Designing a nanobody against the phosphatase RsbX

How does a binder grip a surface made largely of charged and polar side chains? This site on RsbX, a phosphoserine phosphatase from Bacillaceae, spreads aspartate, glutamate, lysine and histidine across strands and loops, among a few hydrophobic residues. Polar groups are already well served by water, so a binder that covers them must compensate with hydrogen bonds and close packing.

The target sequence is: MTVDPNTKLIQTHIYQEPKQGNVCCGDSYYVKETDDYFLCAVADGLGSGEQARAASVAVTDVAKAHHHLDVDEIISKCNKATRHTRGAAVAILKIDKKHNEFHYTNVGNIRFYLYSPEGKLTYPLPIQGFLSGKIQKFRTQTFPYDSGSKFLIHTDGLELKEIKSVFANSMNVDQLSTRLQAVIRSHNDDITYIAGHLPTA

The starting nanobody is: EVKLVESGGGLVQPGGSLRLSCAASGFTFKNSPMGWYRQTPGKQRDLVADIALLSRAVYGDSVKGRFTISRDNTKNTVYLQMNSLKPEDTAVYYCARKKNFYAKEPDYWGQGTQVTVSS

A model of the two together, with the target as the first chain:
């Protein structure tokens, strides 16, 4: 690392493993970082195996093609893309790096946590349902963040009871990911998480 | 039909202060990034300040520490407090809206208000 160009980048750790017994993971994700924003999309396809993955990839392919759009536009396009699939849960996080604001939208059992350097935990509650191509309305929420905040977005295969202590005891994304993996007891479901650490000022 | 109406411009002496206001209508104001730009004759419009949904702001280098952008979502209004004004701040000031948070250029502009800083 030369001049610390990576101190401007969001440091991430990604974990994805299929349900025990499956070769194919039904979850999918996409991550994109530009000078102005960071986009993270996580999808959990309904069902299992290849059908679930077809649904989740339909979502993340849209996020990849349209990462420049606002999250409400992206999720609307994701919804249309799931029409001929079994459907998928989704969460889309977009970070405005110029104004230090998170923009978040979700349908289904995908969780998002934001942890400040001062120990404040922010988390939107999941909205019931899934994307299926049927007309529905989406809710976008906006949260401020401070430099050095950590975040976690994960599918329901990861079960957490003490998220605050996991964040508080982790100095960086590597430690955070190590602690998250240590609480994985079984692979009864596909597991995907993305852990992040926002740069210091 | 988006409408942005600036007010508060005028003539002021160097070192003086002015407060610009921009009344907005025709869109969901609280969901839109807003900004102030300025233009001198023969030049492009330059960013003065912009403000995101939770009132976090970015400033042009030449105005940092002297100007403050703010928004009041209950009045659908954006403000620009301009302190320690210099002759170089003389320009037409425009209120602007961005189409989305990441657009490089505004999609709607007000008609502008003249600020003149002169001894």
């Amino acid at each position: 690392m030369t001049v610390d160009p990576n101190t401007k980048l969001i440091q991430t750790h990604i974990y994805q493993e299929p349900k025990q017994g499956n070769v194919c993971c039904g979850d999918s994700y996409y991550v994109k970082e530009t000078d102005d924003y960071f986009l993270c999309a996580v999808a959990d396809g309904l069902g299992s195996g290849e059908q679930a993955r077809a649904a989740s990839v339909a979502v993340t392919d849209v996020a990849k093609a349209h990462h420049h759009l606002d999250v409400d536009e992206i999720i609307s396009k994701c919804n249309k893309a799931t029409r001929h699939t079994r459907g998928a849960a989704v969460a889309i996080l977009k970070i405005d790096k110029k104004h230090n604001e998170f923009h978040y939208t979700n349908v289904g059992n995908i969780r998002f946590y934001l942890y400040s350097p001062e120990g404040k935990l922010t988390y939107p509650l999941p909205i019931q349902g899934f994307l299926s191509g049927k007309i529905q309305k989406f809710r976008t929420q906006t949260f401020p963040y401070d430099s050095g905040s950590k975040f976690l977005i994960h599918t329901d295969g990861l079960e957490l009871k003490e998220i605050k202590s996991v964040f508080a005891n982790s100095m960086n994304v590597d430690q955070l990911s190590t602690r998250l993996q240590a609480v994985i007891r079984s692979h009864n479901d596909d597991i995907t998480y993305i852990a992040g650490h926002l740069p210091t000022a | 039909e988006v409408k942005l109406v600036e007010s508060g411009g005028g003539l002021v002496q160097p070192g003086g202060s002015l407060r610009l206001s921009c009344a907005a209508s025709g869109f969901t104001f609280k969901n839109s990034p807003m900004g102030w730009y300025r233009q001198t004759p023969g030049k492009q419009r330059d960013l003065v300040a912009d403000i995101a949904l939770l009132s976090r702001a970015v400033y042009g280098d030449s105005v940092k520490g002297r100007f403050t952008i703010s928004r009041d979502n209950t009045k659908n209004t954006v403000y620009l407090q301009m302190n320690s004004l210099k002759p170089e701040d003389t320009a037409v000031y425009y209120c602007a809206r961005k189409k989305n948070f990441y657009a490089k250029e505004p999609d709607y502009w007000g008609q502008g208000t003249q600020v003149t800083v002169s001894s």

All structures and binding effects here are computed estimates that only experiments could confirm. Residues are numbered sequentially along each chain, without an antibody numbering scheme. Every mutation is in the binder, and each mutant is compared with the template, the best design so far.

At the start, the binder's CDR2 loop lies against target residues 98 to 101 and 142 to 146. Its CDR3 loop meets a neighbouring patch formed by target Tyr37, Asp70, Lys94, Asp96 and His103.

The first mutant combines D50T and I51N in CDR2 and is predicted to weaken binding greatly. In the template, binder Asp50 hydrogen bonds to target His99, which binder Ile51 only grazes. The mutant cannot be placed reliably on the target. Losing the carboxylate may matter, as may making a hydrophobic position polar, but the two effects cannot be separated.

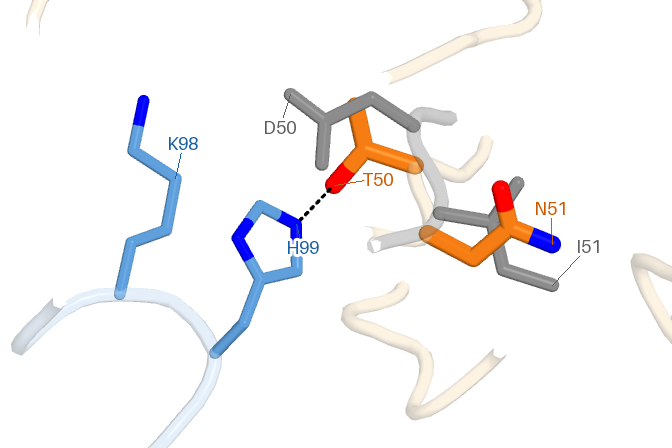
D50T and I51N are shown near target Lys98 and His99, with old side chains in gray, new ones in orange and target residues in blue. Here and below, any dashes link polar atoms that lie close in one sampled model; the discussion ignores those that don't recur across predictions.

F101L, in CDR3, is expected to hurt badly. Binder Phe101 rests against target Asp70 and His103 and makes a backbone hydrogen bond to Asp70. With leucine, no dependable binding geometry emerges, which suggests that hydrophobicity alone is not enough here.

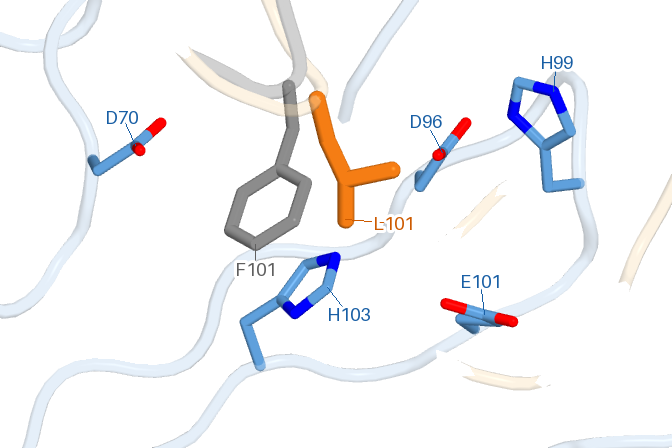
F101L is overlaid on the template's pose beside target Asp70, Asp96 and His103.

With A52G in CDR2, the prediction is weaker binding. The methyl group of binder Ala52 sits against target His99, and without it the binder's placement is uncertain. Glycine removes that packing surface and may also loosen the loop.

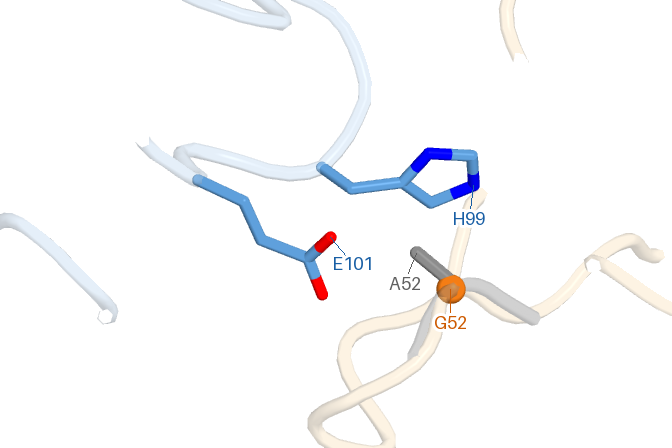
A52G is shown with target His99 and Glu101.

D50Q is predicted to weaken binding sharply. Glutamine could in principle replace the hydrogen bond from binder Asp50 to target His99, but it is longer and neutral, and the mutant yields no trustworthy complex. Aspartate's charge or short reach probably suits this histidine.

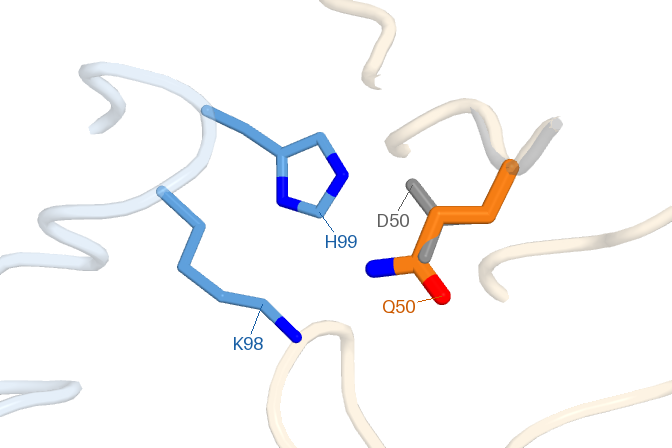
D50Q is overlaid on the template's pose near target Lys98 and His99.

The CDR2 pair L53K and L54H is expected to hurt. Both binder leucines make backbone hydrogen bonds to target Glu101, and Leu54 also lies against target Glu101, Thr142, Phe143 and Pro144. The mutant's contacts are unresolved. Histidine may fit this partly nonpolar patch less well, although the lysine could also be responsible.

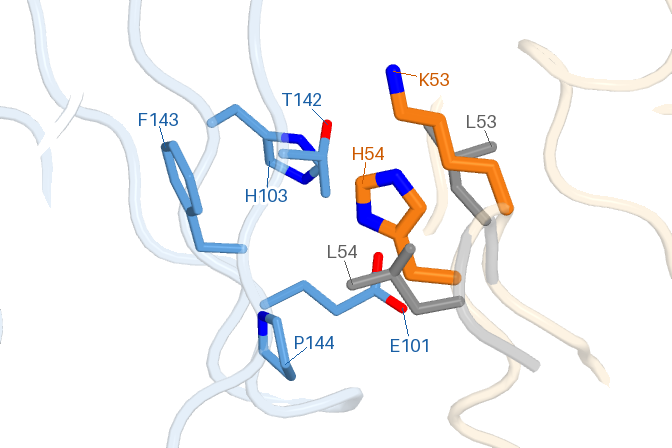
L53K and L54H are overlaid on the template's pose by target Glu101, Thr142, Phe143 and Pro144.

F101V is predicted to strengthen binding, and this mutant becomes the template. Binder Val101 gives up phenylalanine's contacts with target Asp70 and His103 and leans on target Asp96 instead, while binder Lys99 gains a salt bridge to target Glu73. Since leucine fares poorly, smaller size cannot be the whole explanation. Valine branches close to the backbone, which may favor a different seating of CDR3.

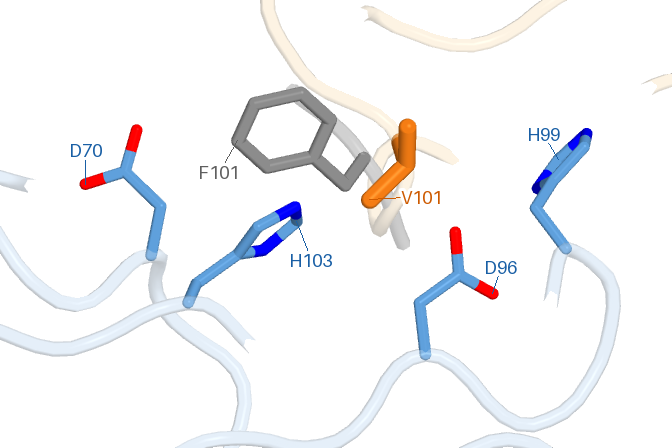
F101V is shown among target Asp70, Asp96, His99 and His103.

On the Val101 template, A52G is expected to hurt. Where binder Ala52 packs against target His99, glycine only brushes it and target Glu101. Binder Arg56 loses its packing against target Glu101, and binder Val58 against target His99, although binder Val101 gains contact with target His103. One methyl group thus seems to help seat its CDR2 neighbours.

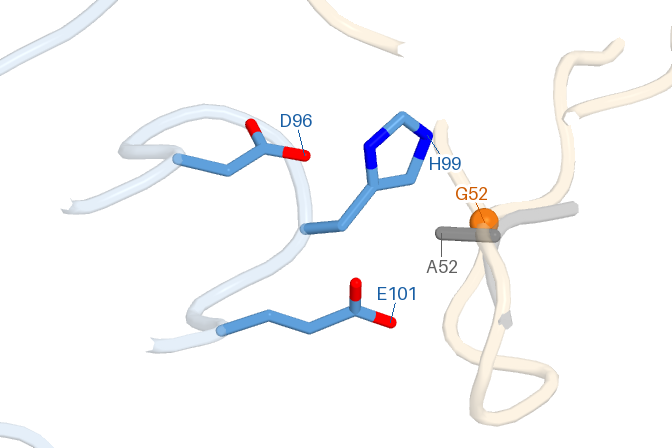
A52G is shown beside target Asp96, His99 and Glu101.

A52S is expected to help, and it is carried forward. Binder Ser52 preserves the packing against target His99 and adds a hydrogen bond to target Glu101, while binder Leu54 loses its backbone hydrogen bond to that glutamate. Serine plausibly works because it keeps the carbon that glycine lacks and supplies a polar partner with little extra bulk.

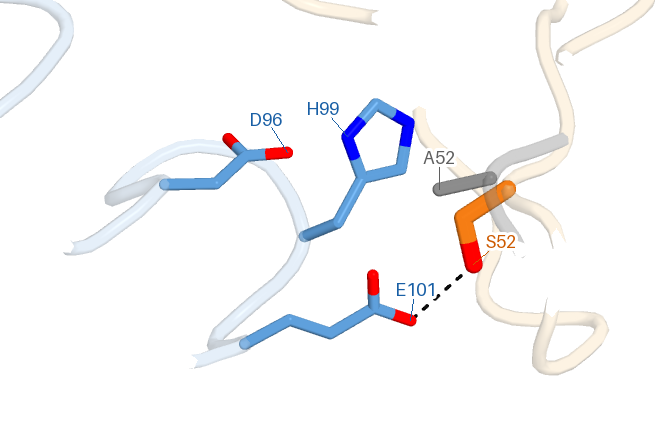
A52S is shown with target Asp96, His99 and Glu101.

For I51Y with S52E, much weaker binding is predicted. Binder Ile51 hardly meets the target, whereas Ser52 engages both target His99 and Glu101. The mutant has no reliable placement. A glutamate here could be repelled by target Glu101, and the bulky tyrosine could distort CDR2, so either may contribute.

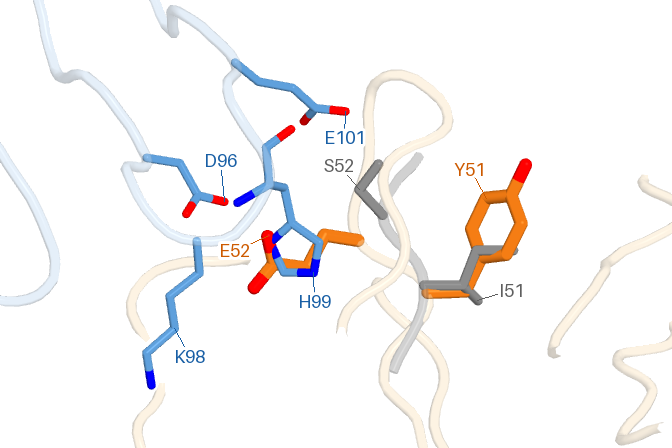
I51Y and S52E are overlaid on the template's pose near target Asp96, His99 and Glu101.

Together, N100Y and Y102W in CDR3 are predicted to strengthen binding, and both enter the template. Binder Tyr100 keeps asparagine's contact with target Asp70 and adds packing and a hydrogen bond to target Glu73. Binder Trp102 covers target Tyr37, Asp70, Lys94, Asp96 and His103, as the tyrosine it replaces does, but trades a hydrogen bond to His103 for a backbone one to Asp70.

Between them, binder Val101 leaves target Asp96, packs against target Asp70 and His103, and forms its own backbone hydrogen bond to Asp70. The salt bridge from binder Lys99 disappears. Anchoring the loop's backbone on target Asp70 may outweigh that loss, though neither mutation can take the credit alone.

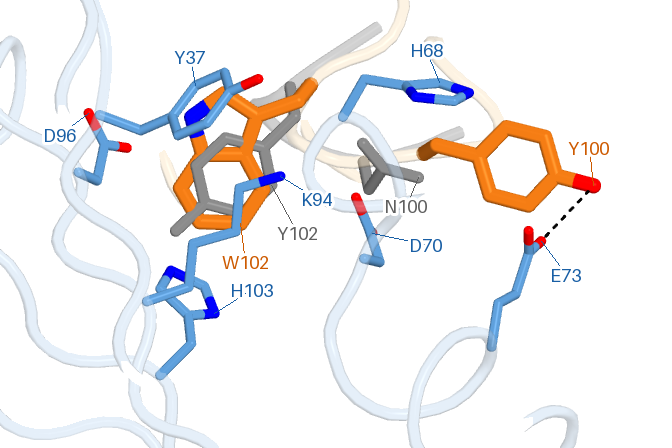
N100Y and Y102W are shown with target Tyr37, Asp70, Glu73, Lys94, Asp96 and His103.

Combining A57L in CDR2 with V101H in CDR3 is expected to hurt severely. Binder Ala57 only skims target His99, while binder Val101 sits against target Asp70 and His103. No convincing complex is modelled for the mutant. A polar ring may be a poor substitute for compact valine, but the leucine may also be at fault.

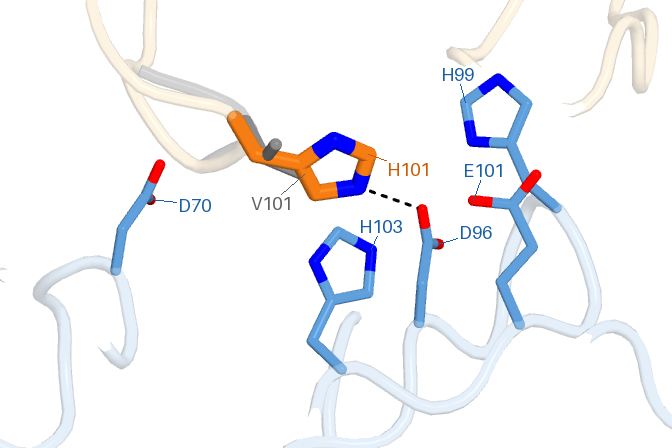
V101H is shown near target Asp70, Asp96 and His103.

A57H alone is predicted to weaken binding greatly. Both alanine and histidine make only glancing contact with target His99, so the contacts do not explain the result. A larger side chain might disturb the binder's own structure between Arg56 and Val58.

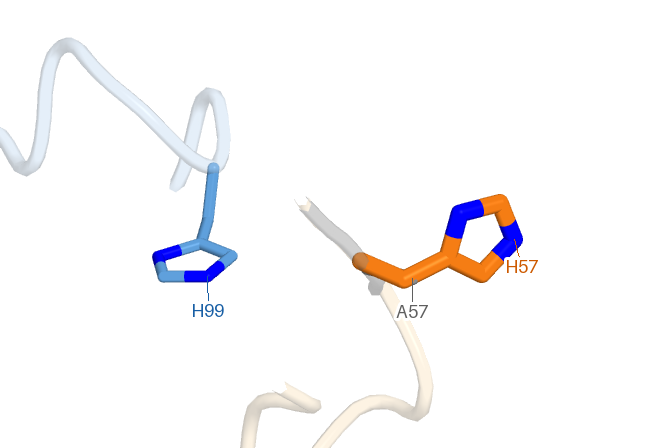
A57H is shown beside target His99.

A mutant carrying K30S in CDR1 and K99E, Y100G and W102F in CDR3 is expected to help, and it becomes the template. Binder positions 30 and 99 have no lasting target contact before or after. Binder Gly100 gives up tyrosine's hold on target Glu73 and scarcely reaches target Asp70. Binder Phe102 retains tryptophan's packing partners and backbone hydrogen bond, and adds target Ile95. Meanwhile, binder Leu54 stops packing against target Phe143, and binder Val101 against target Asp70.

The smaller ring may settle more closely into its patch, perhaps aided by glycine's flexibility. The binder also loses positive charge, and these effects cannot be disentangled.

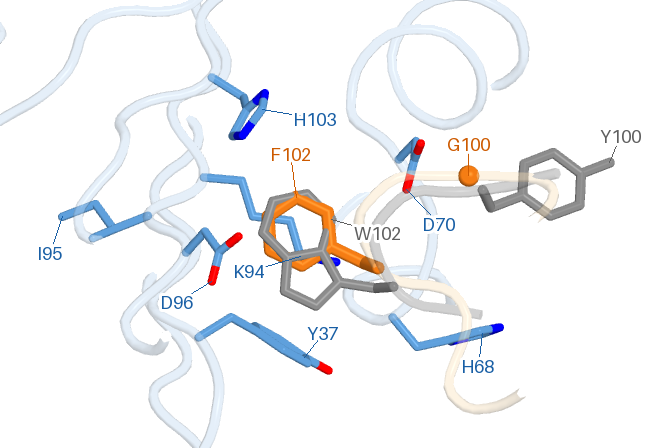
Y100G and W102F are shown with target Tyr37, Asp70, Lys94, Ile95, Asp96 and His103.

R56N, V58Y, G100M and F102I together are predicted to weaken binding substantially. In the template, binder Arg56 hydrogen bonds to the backbone of target His99 and Asn100, binder Val58 rests on target Lys98 and His99, and binder Phe102 covers the patch around target Ile95. The mutant cannot be positioned with confidence. Asparagine lacks arginine's reach, isoleucine lacks a flat ring, and tyrosine and methionine add bulk, so there are several possible causes.

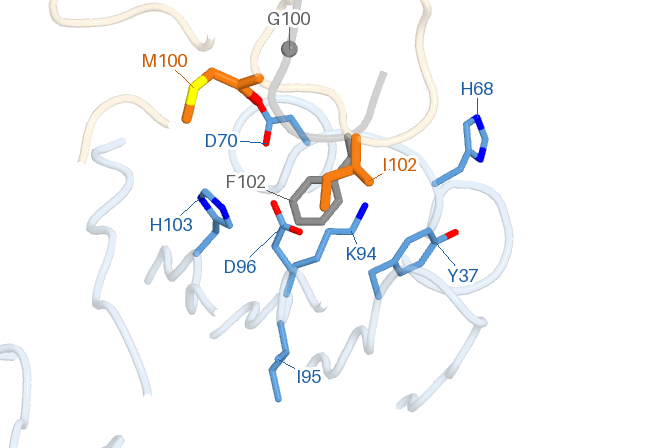
G100M and F102I are shown near target Tyr37, Asp70, Lys94, Ile95 and His103.

Pairing R56M with F102N is expected to hurt a great deal. Methionine cannot donate the side-chain hydrogen bonds that binder Arg56 offers the target backbone, and asparagine offers little of the nonpolar surface of binder Phe102. The new contacts are uncertain, and the damage could lie in either loop or both.

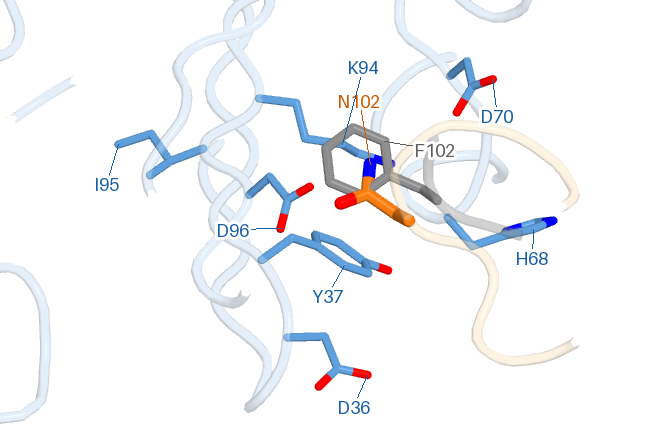
F102N is shown among target Tyr37, Asp70, Lys94, Ile95 and Asp96.

The best design in the series carries K30S, A52S, K99E, N100G, F101V and Y102F relative to the start. It is predicted to bind much more strongly than the starting nanobody, and its interface is modelled with confidence.

Its sequence is: EVKLVESGGGLVQPGGSLRLSCAASGFTFSNSPMGWYRQTPGKQRDLVADISLLSRAVYGDSVKGRFTISRDNTKNTVYLQMNSLKPEDTAVYYCARKEGVFAKEPDYWGQGTQVTVSS

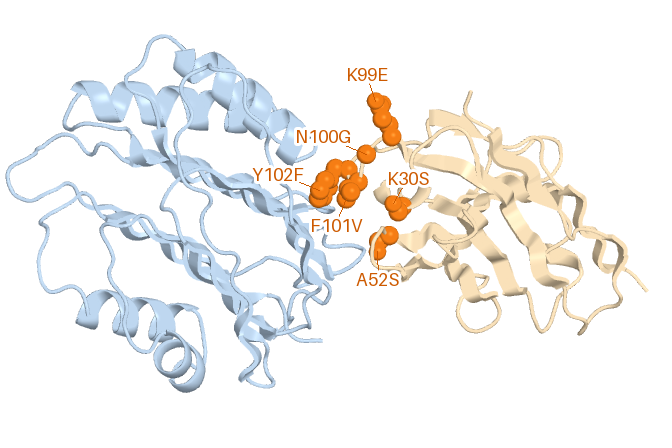
The whole final complex is shown with the target in pale blue, the binder in pale orange and side chains that differ from the start as orange spheres.

The predictions favor a binder that holds target His99 and Glu101 with CDR2, and target Asp70 and its neighbouring strands with CDR3. In CDR2, that means aspartate at 50 and a small hydrogen-bonding serine at 52. Nonpolar Leu54 and Val58 and the long donor Arg56 complete this surface, though none is tested alone. In CDR3, the predictions favor compact, beta-branched valine at 101 and an aromatic ring at 102, with both backbones bonding to target Asp70.

They disfavor glutamine at binder position 50, glycine at 52, histidine at 57 and leucine at 101. Less certainly, since the evidence comes from combined mutations, they also argue against placing an acid at 52 or removing the ring at 102.